Client: The target is large ribosomal subunit protein uL23 from Anaeromyxobacter dehalogenans.

Target sequence: MNLAVQDVVKRPLITEKAERAREASRQYAFEVHRDATKIQVKQAVEKLFNVHVLDVRTAIARGKNKRVGRNVGRRPNWKKAYVTLKEGDTIALFEGT

Starting antibody Fv, numbered sequentially along each chain: VH: QVQLQESGPGLVKPSETLSLTCTVSGFSVSGAEWHWVRQAPGKGLEWLGVIWTGGNTEYNTPFTSRLTISVDTSKNQFSLKLSSVTAADTAVYYCAREDLYVIRHWGQGTLVTVSS VL: EIVLTQSPDFQSVTPKEKVTITCRASQSAYLFLHWYQQKPDQSPKLLIKHASYLLSGIPSRFSGSGSGTDFTLTINSLEAEDAATYYCQQNLLFPWTFGQGTKLEIK

Modelled complex:
């Protein structure tokens, strides 16, 4: 799917777990479009945040509340991305206030 | 064509629970993220919260203890309950649909007055 | 929380003139800043997403610019139908927030 840069990254994921991953290995977590490829995520993060991305890992994520109804057991509809930045690059919003 | 329509009582007494329903037409309520936004008379817009597919929610900080957003897939509706209301909760309440991460489609809005 | 402050709060403008409305964020919103128009007794209408992306069906006299903390909405040649209140809105961090609004009226 051809996704515009602004349609690839939905929001940063800022949790205590994500913050520890960021500090330990410069990994930054984002919710991304479920159809986004790793290349699209890299390009979008680089343009949106003016950083250099070394690596992208993606995973399909489920919410804590399981879906009740006809589609029990289906994979969640959202994608998480972990983005590793070049040494020296940071995204300030993850560092808190 | 997505259409959103708010419904519920226009008058609520102080300390009671404000309850509104948004009926969704032309789209499945299970297929998107749904927002509530309000606007006090003569004031600006205030984001209240969102519910995702799967039932996860995020609420604006002042409302975390009073606000519940939920989905009823059998009726193709989502709803808002705001407990312990005061006159400060008098506002036009909008339901809205997120499209590609941005609030795009809005209901007509419904005025709720909190008064004795 | 990202606070959005608009300027001016109110502006009276002659038709055909250029109008500039600014929105300042209390911390960087990067490009996650959107503009809405609200006419009296109507629901808000999305004009521009991600600072500068003009939505389909919105007149080309509207444009947006900026990134980080400083954003601008421009109406190049104001029409009478543009009399409304304009809001900026950020969705980078929860809670999502709106600016306080800028009311434009036509002289």
């Amino acid at each position: 799917m051809n996704l515009a840069v602004q349609d690839v990254v939905k929001r940063p994921l800022i949790t205590e777990k994500a913050e520890r991953a960021r500090e330990a290995s410069r990994q930054y977590a984002f919710e991304v479009h479920r159809d986004a490829t790793k290349i699209q995520v890299k390009q979008a993060v680089e343009k949106l945040f003016n950083v250099h991305v070394l690596d992208v890992r993606t995973a399909i994520a489920r919410g804590k509340n399981k879906r009740v109804g006809r589609n029990v057991g289906r994979r969640p509809n959202w994608k998480k991305a972990y983005v590793t930045l070049k040494e020296g690059d940071t995204i300030a919003l993850f560092e808190g206030t | 064509q997505v259409q959103l329509q708010e419904s519920g009582p226009g008058l609520v007494k102080p300390s009671e629970t404000l309850s509104l329903t948004c009926t969704v037409s032309g789209f499945s309520v299970s297929g998107a993220e749904w927002h509530w936004v309000r606007q006090a008379p003569g004031k600006g817009l205030e984001w209240l919260g969102v519910i995702w597919t799967g039932g996860n929610t995020e609420y604006n900080t002042p409302f975390t203890s009073r606000l519940t957003i939920s989905v009823d897939t059998s009726k193709n509706q989502f709803s808002l309950k705001l407990s312990s209301v005061t006159a400060a909760d008098t506002a036009v309440y909008y339901c809205a649909r997120e499209d590609l991460y941005v609030i795009r489609h809005w209901g007509q809005g419904t005025l709720v007055t909190v008064s004795s | 929380e990202i606070v959005l402050t608009q300027s001016p709060d109110f502006q009276s403008v002659t038709p055909k003139e250029k109008v500039t409305i600014t929105c300042r964020a209390s911390q960087s919103a990067y490009l996650f800043l959107h503009w809405y128009q609200q006419k009296p007794d109507q629901s808000p209408k999305l004009l521009i997403k991600h600072a500068s992306y003009l939505l389909s069906g919105i007149p080309s006299r509207f444009s947006g610019s900026g990134s980080g903390t400083d954003f601008t909405l421009t109406i190049n040649s104001l029409e009478a139908e543009d009399a409304a209140t304009y809001y900026c809105q950020q969705n980078l961090l929860f809670p999502w927030t709106f600016g306080q609004g800028t009311k434009l009226e036509i002289k």

Consultant: Every structure and binding effect discussed here is predicted by computation, not measured.

Client: The first round is heavy-chain E98→W, in CDR-H3, where the glutamate forms salt bridges with target K10 and R11. What happens?

Consultant: The variant comes out behind the starting design in the prediction, with no reliable binding pose. Tryptophan removes the negative charge and adds bulk, either of which could suit this basic patch poorly.

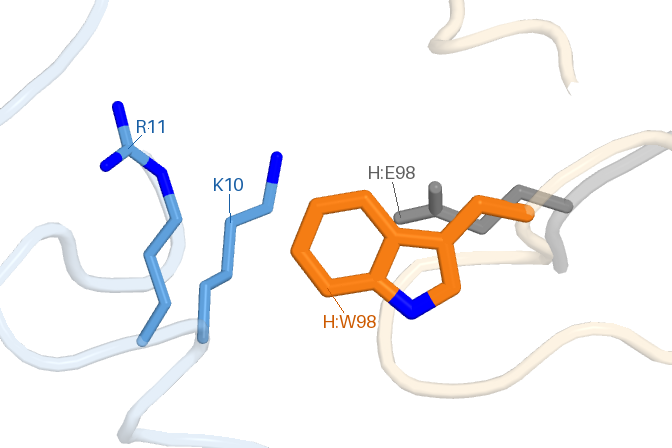
Heavy-chain E98→W beside target K10 and R11, with the old side chain gray, the new one orange and target residues blue. Only one of the repeated predictions is pictured each time, with dashes for its possible hydrogen bonds; the description keeps to bonds found in a majority of the models.

Client: Next, heavy-chain Y101→F comes with light-chain Y30→I. Heavy-chain Y101, in CDR-H3, lies against target D7, V9, K10 and H33, hydrogen-bonding to the backbone of D7 and H33. Light-chain Y30, in CDR-L1, rests on target F49, I91 and L93 and hydrogen-bonds to the backbone of A92.

Consultant: Predicted binding is reduced, and the complex cannot be modelled with confidence. Both mutations remove a hydroxyl that may anchor the antibody to target backbone, but their effects cannot be separated.

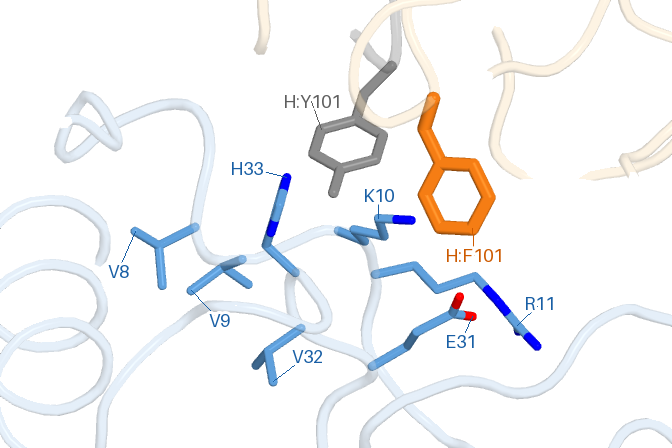
Heavy-chain Y101→F near target V9, K10 and H33.

Client: What if heavy-chain Y101→F is paired with light-chain Y53→D? That CDR-L2 tyrosine leans on target Q6.

Consultant: This pair is predicted to be deleterious too. No dependable pose emerges, so the cause could be the missing heavy-chain hydroxyl, the light-chain exchange of a ring for a charge, or both.

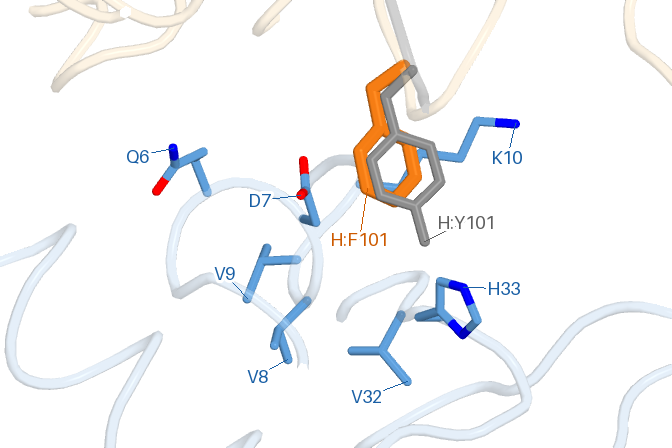
Heavy-chain Y101→F, laid onto the earlier design's pose, near target D7, V9, K10 and H33.

Client: How about light-chain Y30→F alone, at the tyrosine that meets target F49, I91, A92 and L93?

Consultant: It is expected to be a weaker binder, and its placement is uncertain. Phenylalanine keeps the ring and lacks only the hydroxyl, which suggests that the hydrogen bond to target A92 matters alongside the hydrophobic packing.

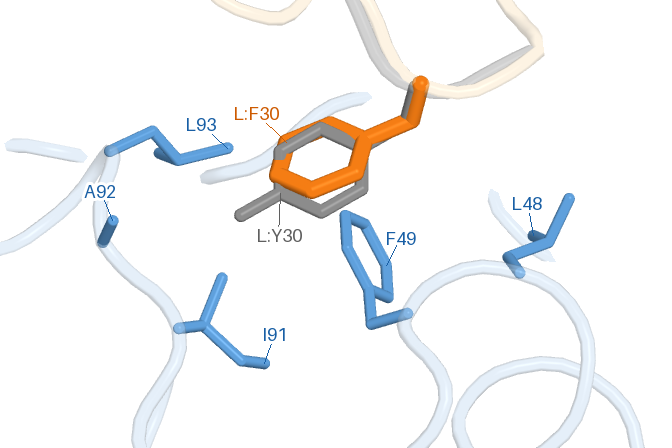
Light-chain Y30→F, laid onto the earlier design's pose, beside target F49, I91, A92 and L93.

Client: And light-chain Y53→R, replacing the ring against target Q6?

Consultant: That comes out behind in the prediction, without a trustworthy pose. A flexible, charged arginine is probably a poor substitute for a flat aromatic surface against the glutamine.

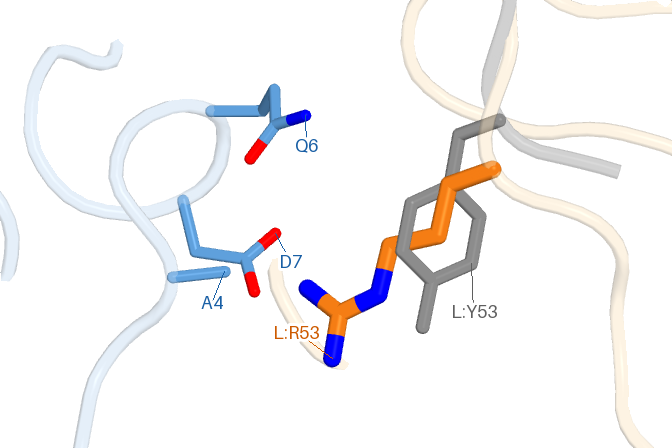
Light-chain Y53→R near target A4, Q6 and D7.

Client: This round combines heavy-chain W52→D and light-chain Y30→G. The CDR-H2 tryptophan only grazes target K10 and R11, while the tyrosine covers target F49, I91 and L93.

Consultant: Predicted binding is reduced, with no clear docking arrangement. Glycine gives up the tyrosine's ring and hydroxyl, a plausible cause, although this round isolates neither mutation.

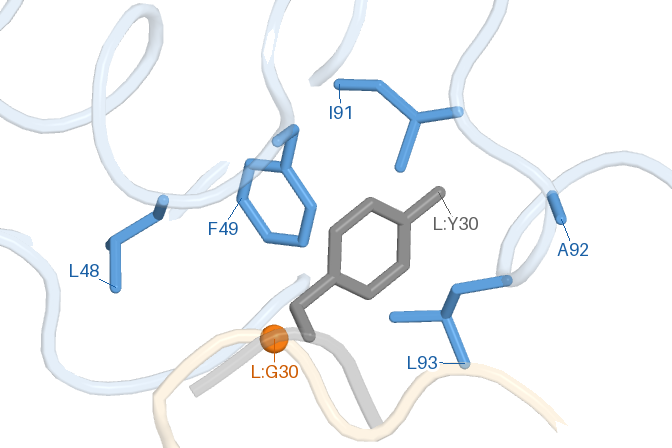
Light-chain Y30→G beside target F49, I91, A92 and L93.

Client: What about light-chain S52→E? This CDR-L2 serine has no steady contact with the target.

Consultant: It comes out ahead in the prediction and becomes the working design. The glutamate forms a salt bridge with target K47, and light-chain L31 now also rests against that lysine. Heavy-chain E98 loses its bridge to target R11, but reaching a new positive charge apparently outweighs that.

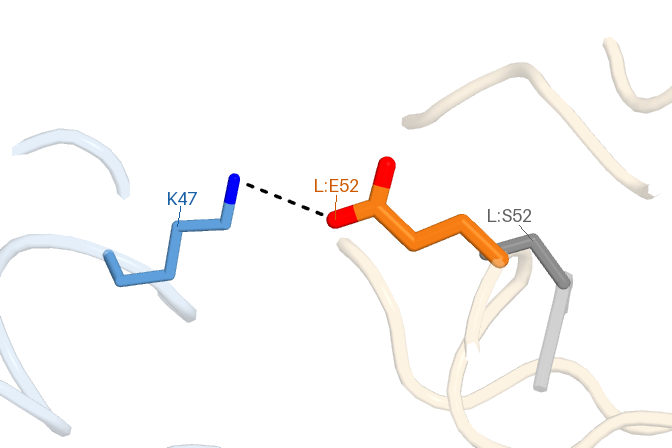
Light-chain S52→E beside target K47.

Client: Next is heavy-chain L100→N, in CDR-H3, where the leucine sits against target D7.

Consultant: The mutation is predicted to be deleterious. Asparagine hardly reaches target D7, and heavy-chain Y101 stops packing against target H33. The leucine's nonpolar bulk may help seat this loop.

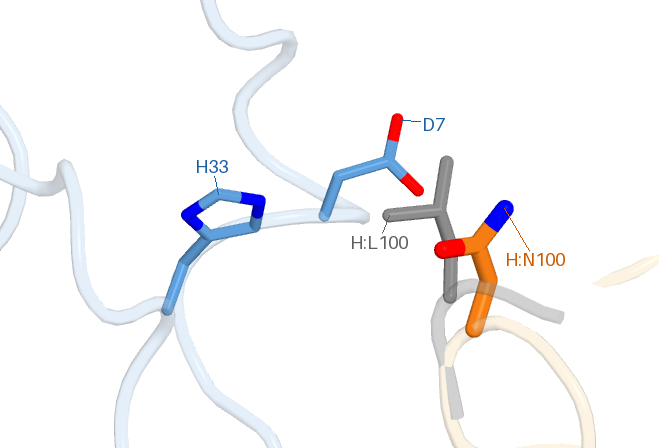
Heavy-chain L100→N near target D7 and H33.

Client: What does heavy-chain W52→D do alone? In the working design, the tryptophan lies against target R11.

Consultant: Predicted binding is greatly improved, and the mutation is carried forward. The aspartate only brushes target R75, and heavy-chain Y101 loses its packing against target D7, so the contacts do not explain the gain. A small acidic residue may simply suit these basic surroundings better than a bulky ring. Its earlier pairing with light-chain Y30→G may have hidden the benefit, though the background also differs.

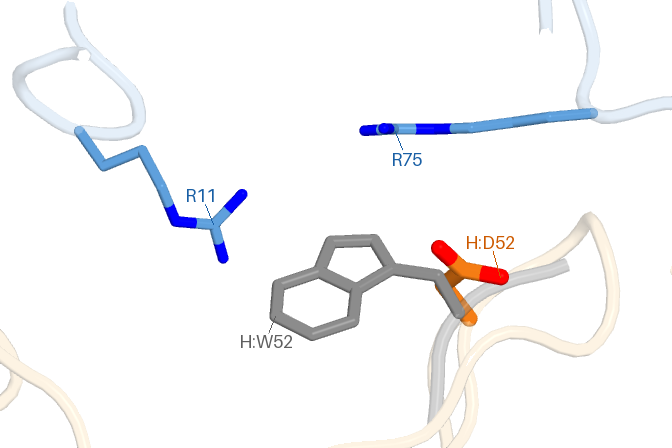
Heavy-chain W52→D near target R11 and R75.

Client: Now heavy-chain T53→L comes with light-chain K49→R. The CDR-H2 threonine skims target R75 and P76, and the framework lysine forms a salt bridge with target D7.

Consultant: This is expected to be a stronger binder, and both mutations join the working design. The leucine packs against target P76. The arginine keeps the salt bridge, lies along target Q6 and hydrogen-bonds to its backbone.

Elsewhere, heavy-chain Y101 regains packing and a backbone hydrogen bond at target D7, and light-chain L92 reaches target F49. Heavy-chain L100 loses its packing with target D7, and light-chain H50 its hydrogen bond to target Q6. This round alone cannot assign the credit.

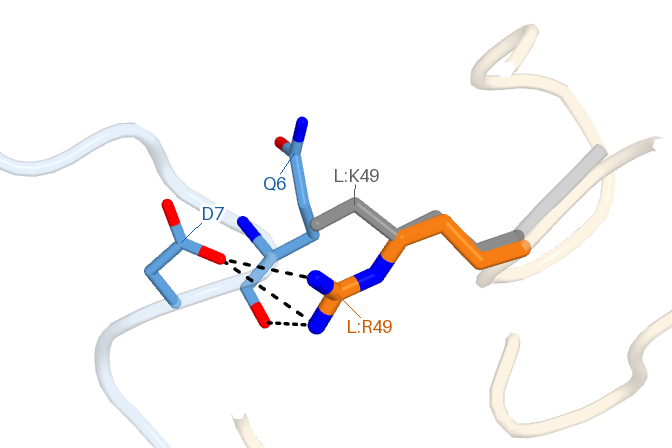
Light-chain K49→R beside target Q6 and D7.

Client: Then what about the reversal, light-chain R49→K, removing the arginine that meets target Q6 and D7?

Consultant: Predicted binding is essentially unchanged, and the working design keeps arginine. Lysine retains only the bridge to target D7, and several neighboring contacts revert. The arginine's extra contacts therefore seem to add little, which points to heavy-chain T53→L as the source of the previous gain.

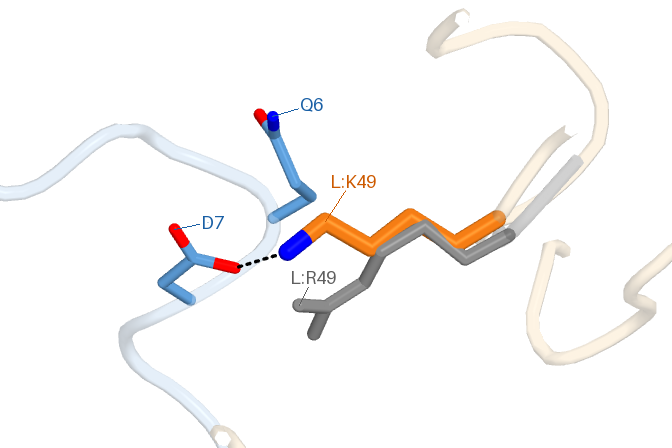
Light-chain R49→K beside target Q6 and D7.

Client: Next come heavy-chain L53→Q and N56→Q, both in CDR-H2. The leucine rests on target P76, and the asparagine just reaches target K66.

Consultant: Together they are predicted to be neutral, and neither is kept. Heavy-chain Q53 still packs against target P76, while heavy-chain Q56 stays at the fringe of target K66. Reaching the proline may matter more than being strictly hydrophobic.

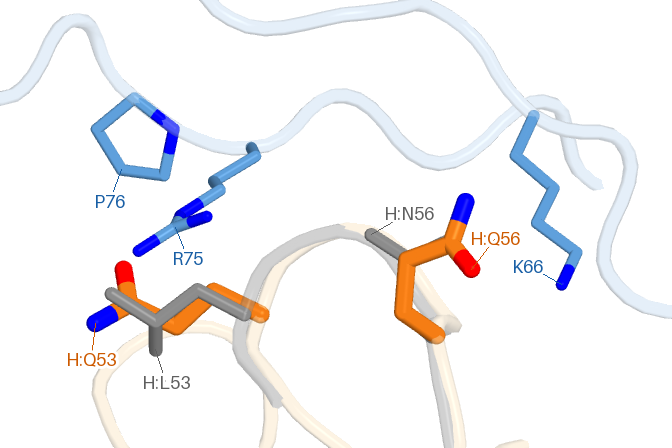
Heavy-chain L53→Q and N56→Q near target K66, R75 and P76.

Client: How does light-chain Y53→E fare, at the tyrosine against target Q6?

Consultant: It comes out far behind in the prediction. Glutamate makes only glancing contact with target Q6, and light-chain R49 loses its packing and hydrogen bond there too. With arginine also disfavored at light-chain position 53, the likely common cause is loss of the ring.

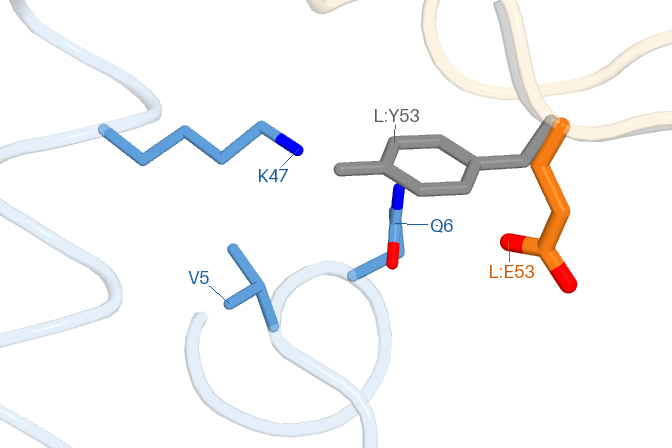
Light-chain Y53→E near target V5, Q6 and K47.

Client: And heavy-chain Y101→D? The tyrosine currently packs against target D7, V9 and K10 and hydrogen-bonds to the backbone of D7 and H33.

Consultant: Predicted binding is sharply reduced, and no convincing pose remains. Aspartate is probably too short to replace those contacts, and its charge may be repelled by target D7.

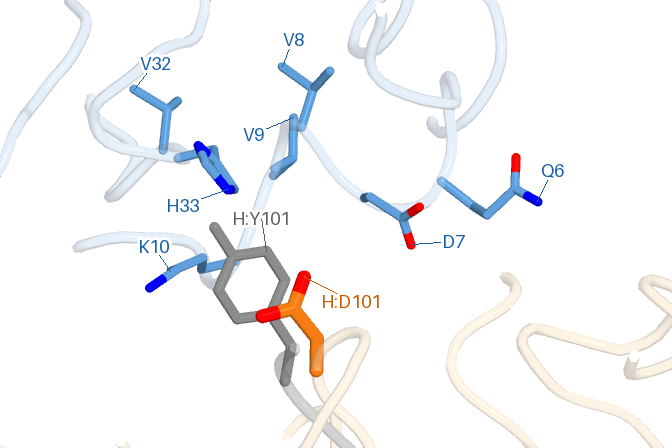
Heavy-chain Y101→D near target D7, V9, K10 and H33.

Client: What about heavy-chain L53→G, at the leucine on target P76?

Consultant: That is expected to be a much weaker binder. Glycine only skirts target G73, R74 and R75, the proline packing disappears, and light-chain L92 loses its contact with target F49. This fits a need for reach, since leucine and glutamine pack against the proline while the shorter threonine scarcely meets it. Glycine may also loosen the loop.

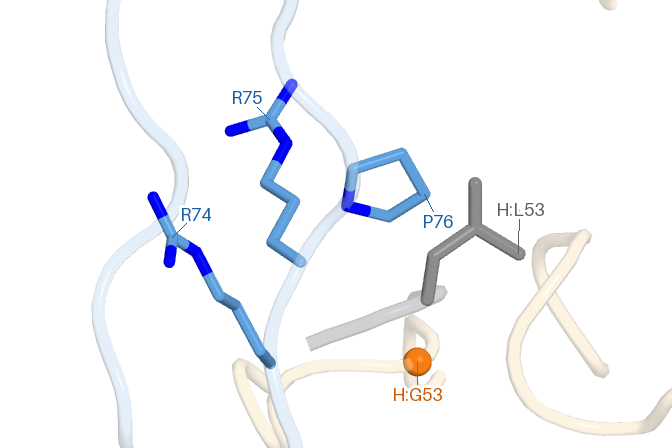
Heavy-chain L53→G near target R74, R75 and P76.

Client: This round pairs heavy-chain G54→D and Y101→H. The CDR-H2 glycine lightly contacts target K66, G73, R74 and R75, and the tyrosine engages target D7, V9, K10 and H33.

Consultant: The pair is predicted to be strongly deleterious, leaving the pose unresolved. Histidine may not span the tyrosine's contacts, and aspartate may crowd or strain the glycine's loop. Either could be responsible.

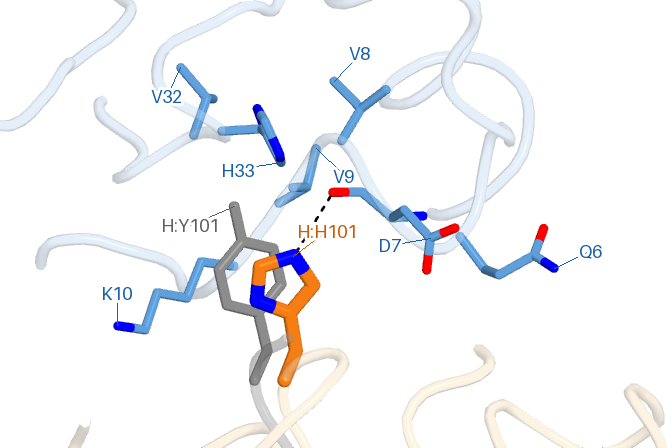
Heavy-chain Y101→H near target D7, V9, K10 and H33.

Client: What of light-chain Y30→M with L92→I? The tyrosine meets target F49, I91, A92 and L93, and the CDR-L3 leucine touches target P12, F49 and L93.

Consultant: The variant falls far behind in the prediction and cannot be placed reliably. Methionine lacks the ring and hydroxyl, while isoleucine branches closer to the backbone. Both may disturb the fit to the same hydrophobic patch, in unknown shares.

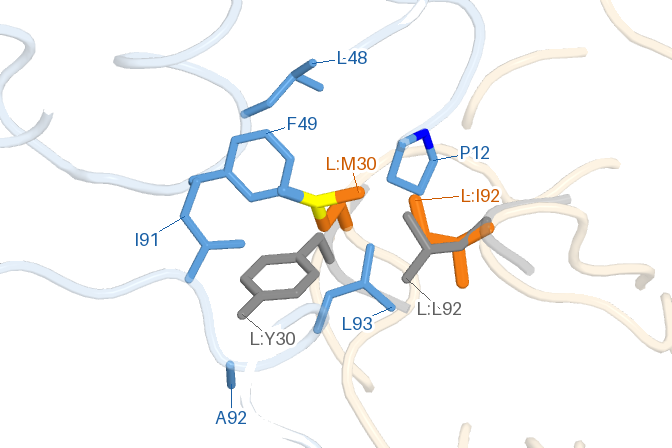
Light-chain Y30→M and L92→I near target P12, F49, I91, A92 and L93.

Client: And light-chain L31→I? This CDR-L1 leucine lies against target K47 and L48.

Consultant: Predicted binding is reduced. Isoleucine keeps target L48 but trades target K47 for Q6. Light-chain Y30 loses its packing with target I91 and its hydrogen bond to target A92, and light-chain F32 loses target L48. A new contact between heavy-chain V71 and target V68 apparently does not compensate. Moving a branch point seems enough to shift the surrounding interface.

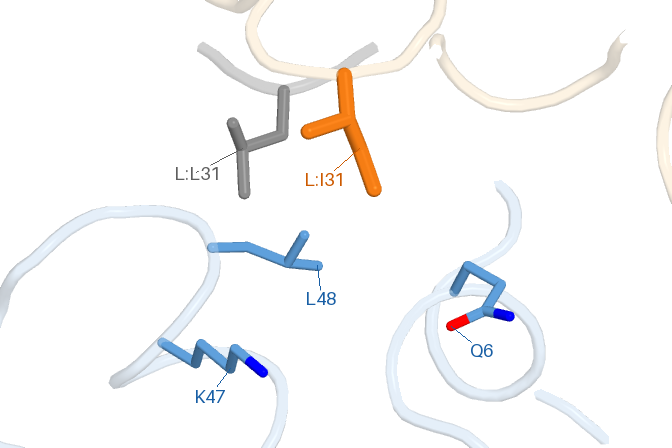
Light-chain L31→I near target Q6, K47 and L48.

Client: Which design stands best overall?

Consultant: The working design carrying heavy-chain W52→D and T53→L with light-chain K49→R and S52→E. It comes out far ahead of the start in the prediction, with a confidently modelled interface.

Its sequence: VH: QVQLQESGPGLVKPSETLSLTCTVSGFSVSGAEWHWVRQAPGKGLEWLGVIDLGGNTEYNTPFTSRLTISVDTSKNQFSLKLSSVTAADTAVYYCAREDLYVIRHWGQGTLVTVSS VL: EIVLTQSPDFQSVTPKEKVTITCRASQSAYLFLHWYQQKPDQSPKLLIRHAEYLLSGIPSRFSGSGSGTDFTLTINSLEAEDAATYYCQQNLLFPWTFGQGTKLEIK

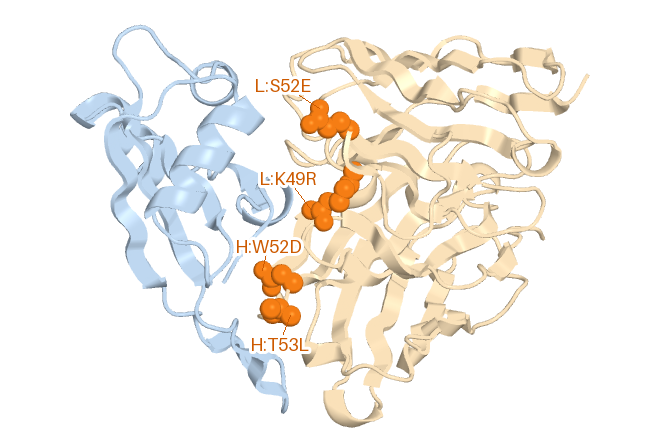
The whole final complex, with the target pale blue, the binder pale orange and side chains that differ from the start as orange spheres.

Client: So what does this target want from a binder?

Consultant: The predictions favor tyrosines that combine packing with hydrogen bonds to target backbone: heavy-chain Y101 around target D7, V9, K10 and H33, and light-chain Y30 at target F49, I91, A92 and L93. Light-chain L31, F32, L92 and L93 extend the nonpolar contact around the latter patch. Target Q6 is best served by the ring of light-chain Y53, and target P76 by a side chain with leucine's reach at heavy-chain position 53.

They also favor well-placed charges: glutamate at light-chain position 52 for target K47, lysine or arginine at light-chain position 49 for target D7, and aspartate over tryptophan at heavy-chain position 52. Heavy-chain E33 pairs with target K10, though no round tests it.

The predictions argue against replacing those three tyrosines, stripping the side chain from heavy-chain position 53, or putting tryptophan at heavy-chain position 98 or asparagine at 100. Even mutations as conservative as light-chain Y30→F and L31→I are expected to weaken binding.